Redesigning a nanobody against Immunity protein 53

The surface this nanobody covers combines a helical face of aromatic, aliphatic and charged side chains, neighbouring strands, and loops bearing glutamates. It belongs to Immunity protein 53 of a Bacteroidota polymorphic toxin system. All structures and binding effects here are computed rather than measured.

Target sequence: MNWTPITFEELKIVISNGEHNMDQNLLDFWNKIKTVPKKWSEAEYGDEGNGFWVVARFKNLVVYYNDIEEGFNISEFKYEGEIQEYGAEQDELNFAIYKLVELKNYLFLS

Starting nanobody, numbered sequentially along the chain: QVQLVESGGGLVQAGGSLRLSCAASGLTLLLMTMAWFRRAPGKEREFVAAIIWVSGSTYYADSVKGRFTISRDHAKNTVSLQMNSLRPEDTAVYYCAATSSWRSNLITQPGGYRYWGQGTRVTVSA

The predicted pose of the binder on its target:
Amino acid sequence: MNWTPITFEELKIVISNGEHNMDQNLLDFWNKIKTVPKKWSEAEYGDEGNGFWVVARFKNLVVYYNDIEEGFNISEFKYEGEIQEYGAEQDELNFAIYKLVELKNYLFLS
Amino acid sequence: QVQLVESGGGLVQAGGSLRLSCAASGLTLLLMTMAWFRRAPGKEREFVAAIIWVSGSTYYADSVKGRFTISRDHAKNTVSLQMNSLRPEDTAVYYCAATSSWRSNLITQPGGYRYWGQGTRVTVSA
Repeated sequence: MNWTPITFEELKIVISNGEHNMDQNLLDFWNKIKTVPKKWSEAEYGDEGNGFWVVARFKNLVVYYNDIEEGFNISEFKYEGEIQEYGAEQDELNFAIYKLVELKNYLFLS
Repeated sequence: QVQLVESGGGLVQAGGSLRLSCAASGLTLLLMTMAWFRRAPGKEREFVAAIIWVSGSTYYADSVKGRFTISRDHAKNTVSLQMNSLRPEDTAVYYCAATSSWRSNLITQPGGYRYWGQGTRVTVSA
């Protein structure tokens, strides 16, 4: 096996780098929605690493790190602990949080 | 189970108009970039238009700028392509596609899209 799952210690570094790249608006929102990282299952590609690390929750959405593609992705969930949509984005954390801020603003205005 | 279903294709004379629609089920389009691609006989799929749902930002192939308009409808969970001033070279099967990417360099490439419809045929007669 040429690939191994990201460790929690490595994940903390990736998160810290993303936090460093956030402006104050993003950082404030991130701090409201971040969670203690925990692995959730994902049916399509998650088995190899015993799931993906979920790092935030906003409404019925979770932000998780896809350590195969090396990026943060967003999925709906129906049942806690189960990621419903595999995403292959290579986004840094600040961009994933930006997406959620834009979604929050879109839903408020519509 | 994600499905994208196109409709609105048909036969039209050059200079005419058609409106294509794409309805999604099993996928909320709010987090998506939606796109239209087309495939003419004997050719590869080519990019036509895309819209990043949340921002409303749109992108068009040079060949369709000023003639085609992509739009979205949150209430219907649909994306549409208004095609005006149609030419015979617009004849193709048109495909709706969705991706979670918001990156402009990926949203114009077929390889950047995970979900695809089955296509709707558009024929523009001279």

Initially, CDR1 spans strand and helix, CDR2 rests on the helix, and CDR3 reaches both helix and loops. Each step changes the nanobody in the working design, meaning the best version so far.

We begin with leucine in place of Ile107, a CDR3 residue with no stable target contact. The predicted verdict is neutral, so isoleucine stays. Leucine also fails to engage the target, which probably explains the indifference.

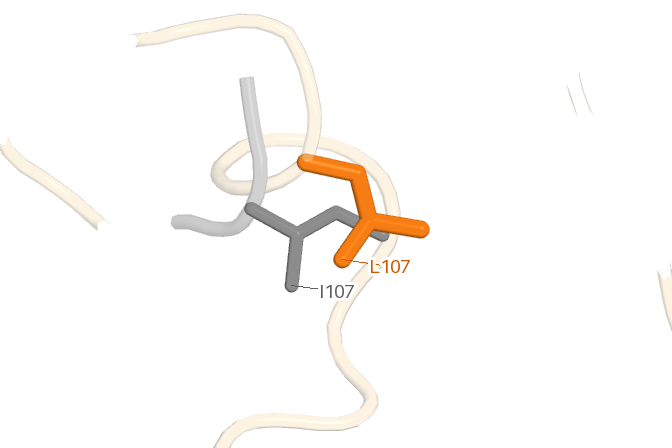
Leucine (orange) in place of Ile107 (gray), with no target residue, blue in other close-ups, near enough to draw. Only one of the repeated predictions is pictured each time, with dashes for its possible hydrogen bonds; only those that persist from model to model count as bonds in the text.

Next comes lysine in place of CDR3's Ser101, whose backbone hydrogen-bonds to target Glu89. In the model, this seems to disfavor complex formation. Lysine forms a salt bridge with Glu89 instead, apparently a poor exchange for the backbone bond.

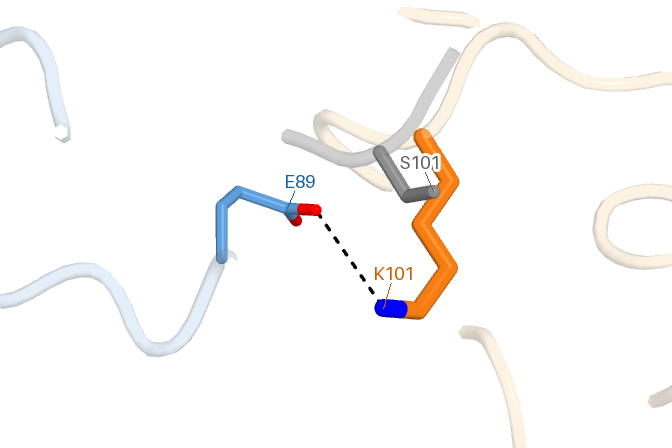
Lysine in place of Ser101, beside target Glu89.

In CDR2 comes tyrosine in place of Val54, which lies against target Glu102, Leu103 and Tyr106. Predicted affinity is far lower than the working design's. No reliable binding arrangement emerges, and the ring may be too large for this spot on the helix.

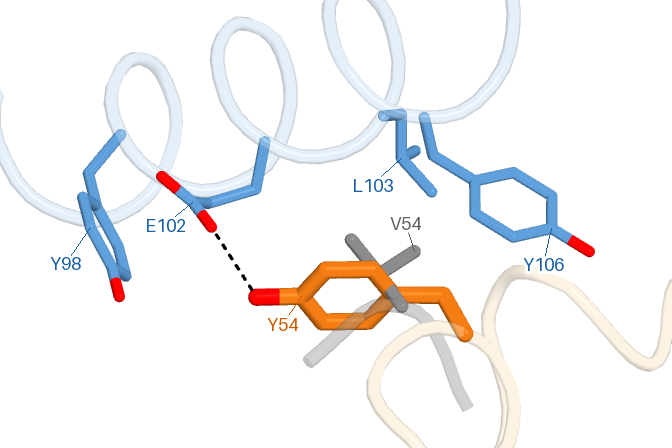
Tyrosine in place of Val54, with target Tyr98, Glu102, Leu103 and Tyr106.

The next step puts isoleucine in place of Leu31, a CDR1 residue touching target Ile74. This makes for a better predicted binder and is carried forward. Isoleucine keeps that contact and adds target Leu103. Nearby, nanobody Leu27 gains contact with target Leu61 and a backbone hydrogen bond to Glu76, while nanobody Thr28 meets target Ser75. Branching closer to the backbone may settle the whole loop between strand and helix.

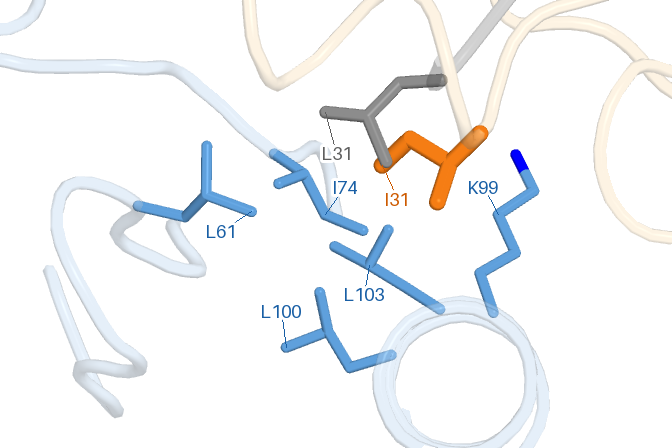
Isoleucine in place of Leu31, among target Leu61, Ile74, Lys99, Leu100 and Leu103.

Methionine then goes in place of CDR3's Ser100, which touches and hydrogen-bonds to target Glu89 and makes a backbone hydrogen bond with Lys99. The variant is expected to be far less able to bind. Its placement is uncertain; methionine lacks the hydroxyl and probably crowds this polar site.

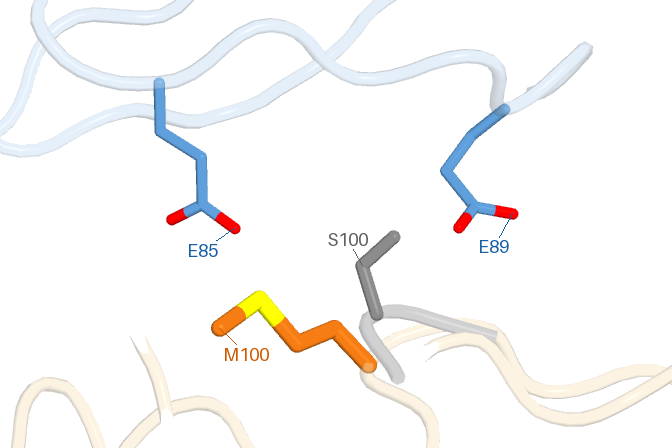
Methionine in place of Ser100, with target Glu85 and Glu89.

Back in CDR1 comes histidine in place of Leu27, which rests on target Leu61 and bonds through its backbone to Glu76. The change greatly weakens the modelled association. No convincing complex results, perhaps because a polar ring substitutes poorly for an aliphatic side chain against leucine.

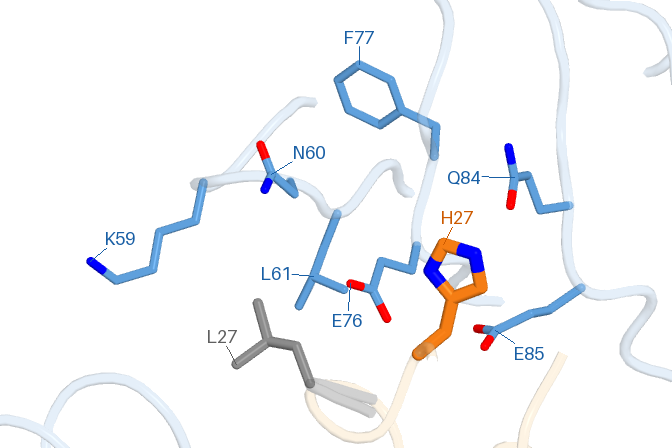
Histidine in place of Leu27, overlaid on the earlier pose near target Lys59, Leu61 and Glu76.

Next is threonine in place of CDR3's Arg114, which forms a salt bridge with target Glu44, lies against Tyr86 and hydrogen-bonds to that tyrosine's backbone. The computed verdict is a large loss. The variant has no dependable placement, and threonine presumably lacks both the reach and the charge for these interactions.

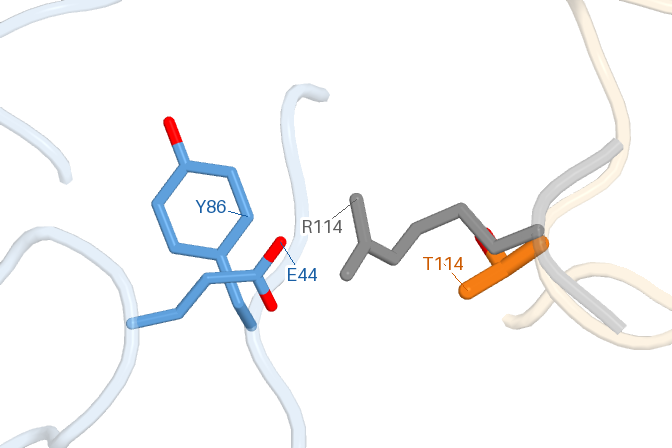
Threonine in place of Arg114, overlaid on the earlier pose near target Glu44 and Tyr86.

Glutamine in place of Trp102 changes a CDR3 residue lying against target Phe95, Tyr98, Lys99 and Glu102. This is predicted to disfavor complex formation strongly. The binding geometry becomes uncertain, likely because a small amide cannot cover the helix as the broad indole does.

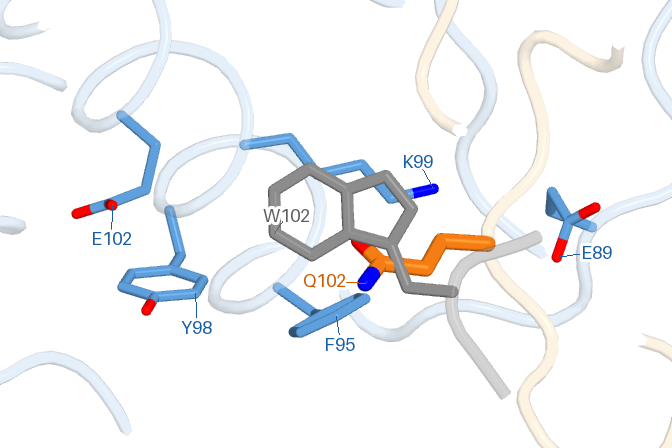
Glutamine in place of Trp102, overlaid on the earlier pose near target Phe95, Tyr98, Lys99 and Glu102.

Now comes glutamate in place of Val54, the CDR2 contact with target Glu102, Leu103 and Tyr106. Computed affinity is far lower. No clear pose emerges. Repulsion from Glu102 may contribute, but taken with the tyrosine result, this suggests a site suited to something both compact and nonpolar.

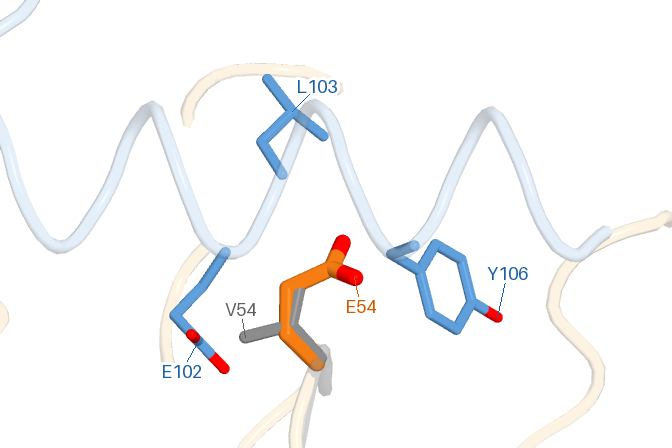
Glutamate in place of Val54, overlaid on the earlier pose near target Glu102, Leu103 and Tyr106.

Histidine goes in place of CDR3's Arg103, which pairs with target Asp91 in the starting model but has no persistent contact in the working design. This makes for a far worse predicted binder. Histidine has no persistent partner either, so the contacts do not explain the result.

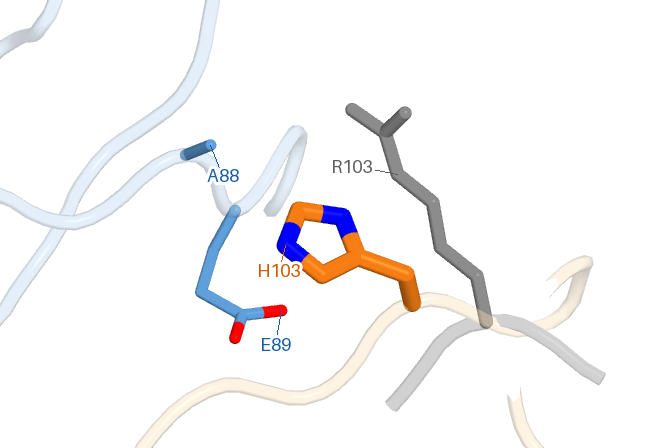
Histidine in place of Arg103, with the old binder overlaid on the new pose near target Ala88 and Glu89.

Aspartate in place of Ser100 revisits the residue bonded to target Glu89 and Lys99. The nanobody is expected to be much less able to bind. It cannot be placed reliably. A carboxylate beside Glu89 is probably unwelcome, though since neutral methionine also fares badly, serine's small size and hydroxyl may be what matter.

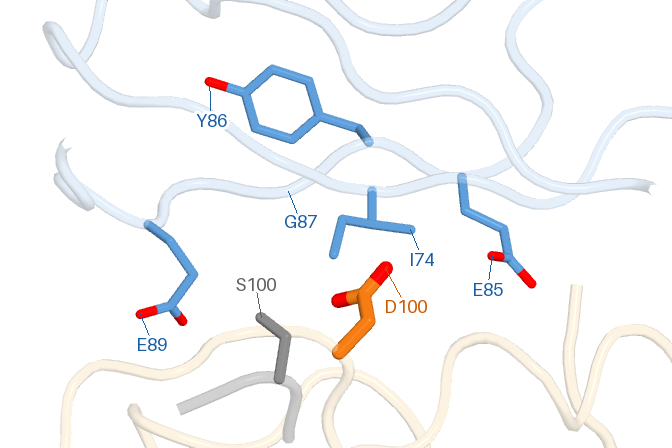
Aspartate in place of Ser100, overlaid on the earlier pose near target Ile74, Glu85 and Glu89.

The next change is arginine in place of Ser55, a CDR2 residue without a lasting target contact. It strengthens the predicted association and joins the working design. Arginine hydrogen-bonds to target Tyr98 and lies against Glu102. Its length plausibly reaches helix surface that serine cannot, and its charge suits the glutamate.

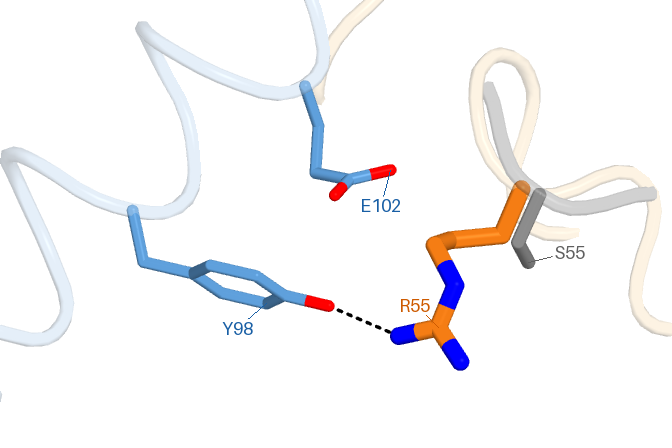
Arginine in place of Ser55, with target Tyr98 and Glu102.

Isoleucine then goes in place of CDR1's Thr28, which at this point touches target Ser75 and Glu85 and hydrogen-bonds to the latter. The predicted verdict is a gain, and the change is kept. Isoleucine meets target Leu61, Ile74, Ser75 and Glu76, with a backbone hydrogen bond to Glu76, while nanobody Leu27 picks up target Leu107. Fuller nonpolar packing on the strands apparently outweighs the lost bond.

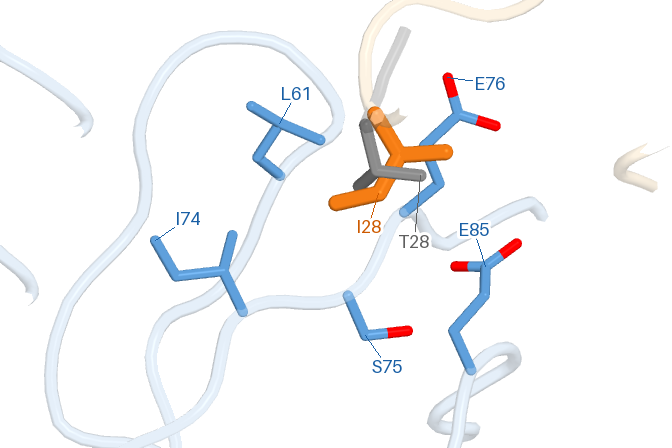
Isoleucine in place of Thr28, with target Leu61, Ile74, Ser75, Glu76 and Glu85.

Next is histidine in place of Gly26, a CDR1 residue that only grazes target Glu76. In the model, this seems to disfavor complex formation sharply. No trustworthy pose remains. So slight a contact explains little, but the loop may need glycine's small size or backbone freedom.

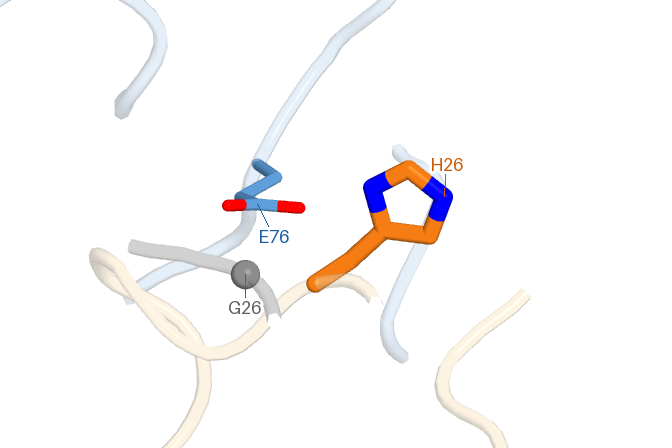
Histidine in place of Gly26, overlaid on the earlier pose near target Glu76.

Lysine in place of Ser101 returns on the updated working design, where the serine backbone still bonds to target Glu89. Predicted affinity is far lower. This time the complex has no well-defined arrangement, reinforcing the inference that a long side chain fits poorly here despite its complementary charge.

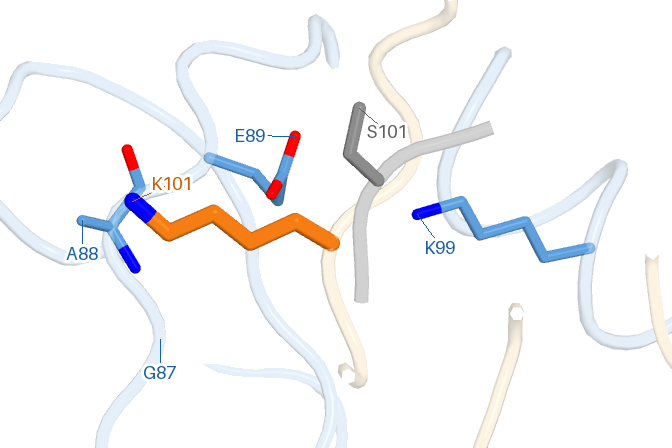
Lysine in place of Ser101, overlaid on the earlier pose near target Glu89 and Lys99.

Asparagine goes in place of Ile28, which covers target Leu61, Ile74, Ser75 and Glu76 and bonds to Glu76 through the backbone. This makes for a worse predicted binder. Asparagine touches and hydrogen-bonds only to Glu76, and nanobody Leu27 loses its contacts with target Lys59 and Leu61 and its backbone bond to Glu76. Nonpolar bulk at position 28 seems to steady its neighbour too.

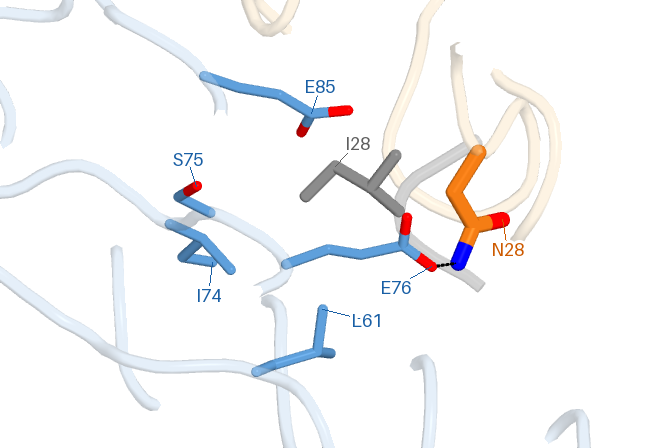
Asparagine in place of Ile28, with target Leu61, Ile74, Ser75, Glu76 and Glu85.

The best design overall carries isoleucine in place of Thr28, isoleucine in place of Leu31 and arginine in place of Ser55. It is predicted to bind far better than the start, with a confidently modelled interface in which Arg55 also forms a salt bridge with target Glu102.

Final sequence: QVQLVESGGGLVQAGGSLRLSCAASGLILLIMTMAWFRRAPGKEREFVAAIIWVRGSTYYADSVKGRFTISRDHAKNTVSLQMNSLRPEDTAVYYCAATSSWRSNLITQPGGYRYWGQGTRVTVSA

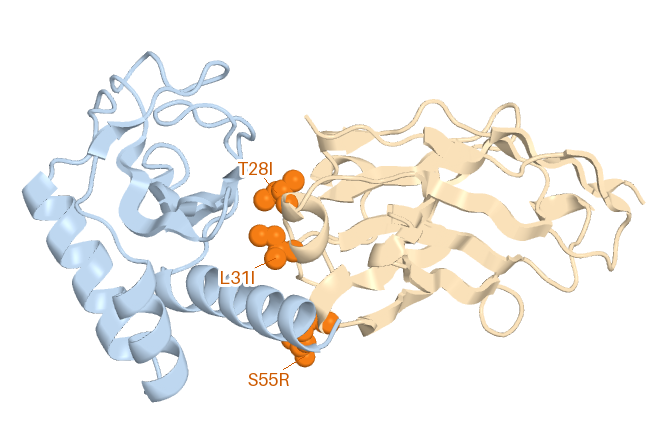
The final complex, with the target pale blue, the nanobody pale orange and the changed side chains as orange spheres.

Against this target, the predictions favor an aliphatic CDR1, with Leu27, Ile28 and Ile31 covering the patch around target Leu61, Ile74 and Leu103. On the helix, they favor the nanobody's compact Val54, broad aromatic Trp102 and long, positive Arg55. Toward the acidic loops, they favor small serines at nanobody positions 100 and 101 beside target Glu89, and nanobody Arg114 reaching target Glu44 and Tyr86. Nanobody Leu30, Trp53 and His74 also contact target Tyr106, though no step tests them.

The predictions argue against polar replacements at nanobody positions 27, 28 and 102, bulk or charge at 54, 100 and 101, and a short neutral residue at 114. They also favor keeping nanobody Gly26 and Arg103, a reminder that a residue with little visible contact is not necessarily free to change.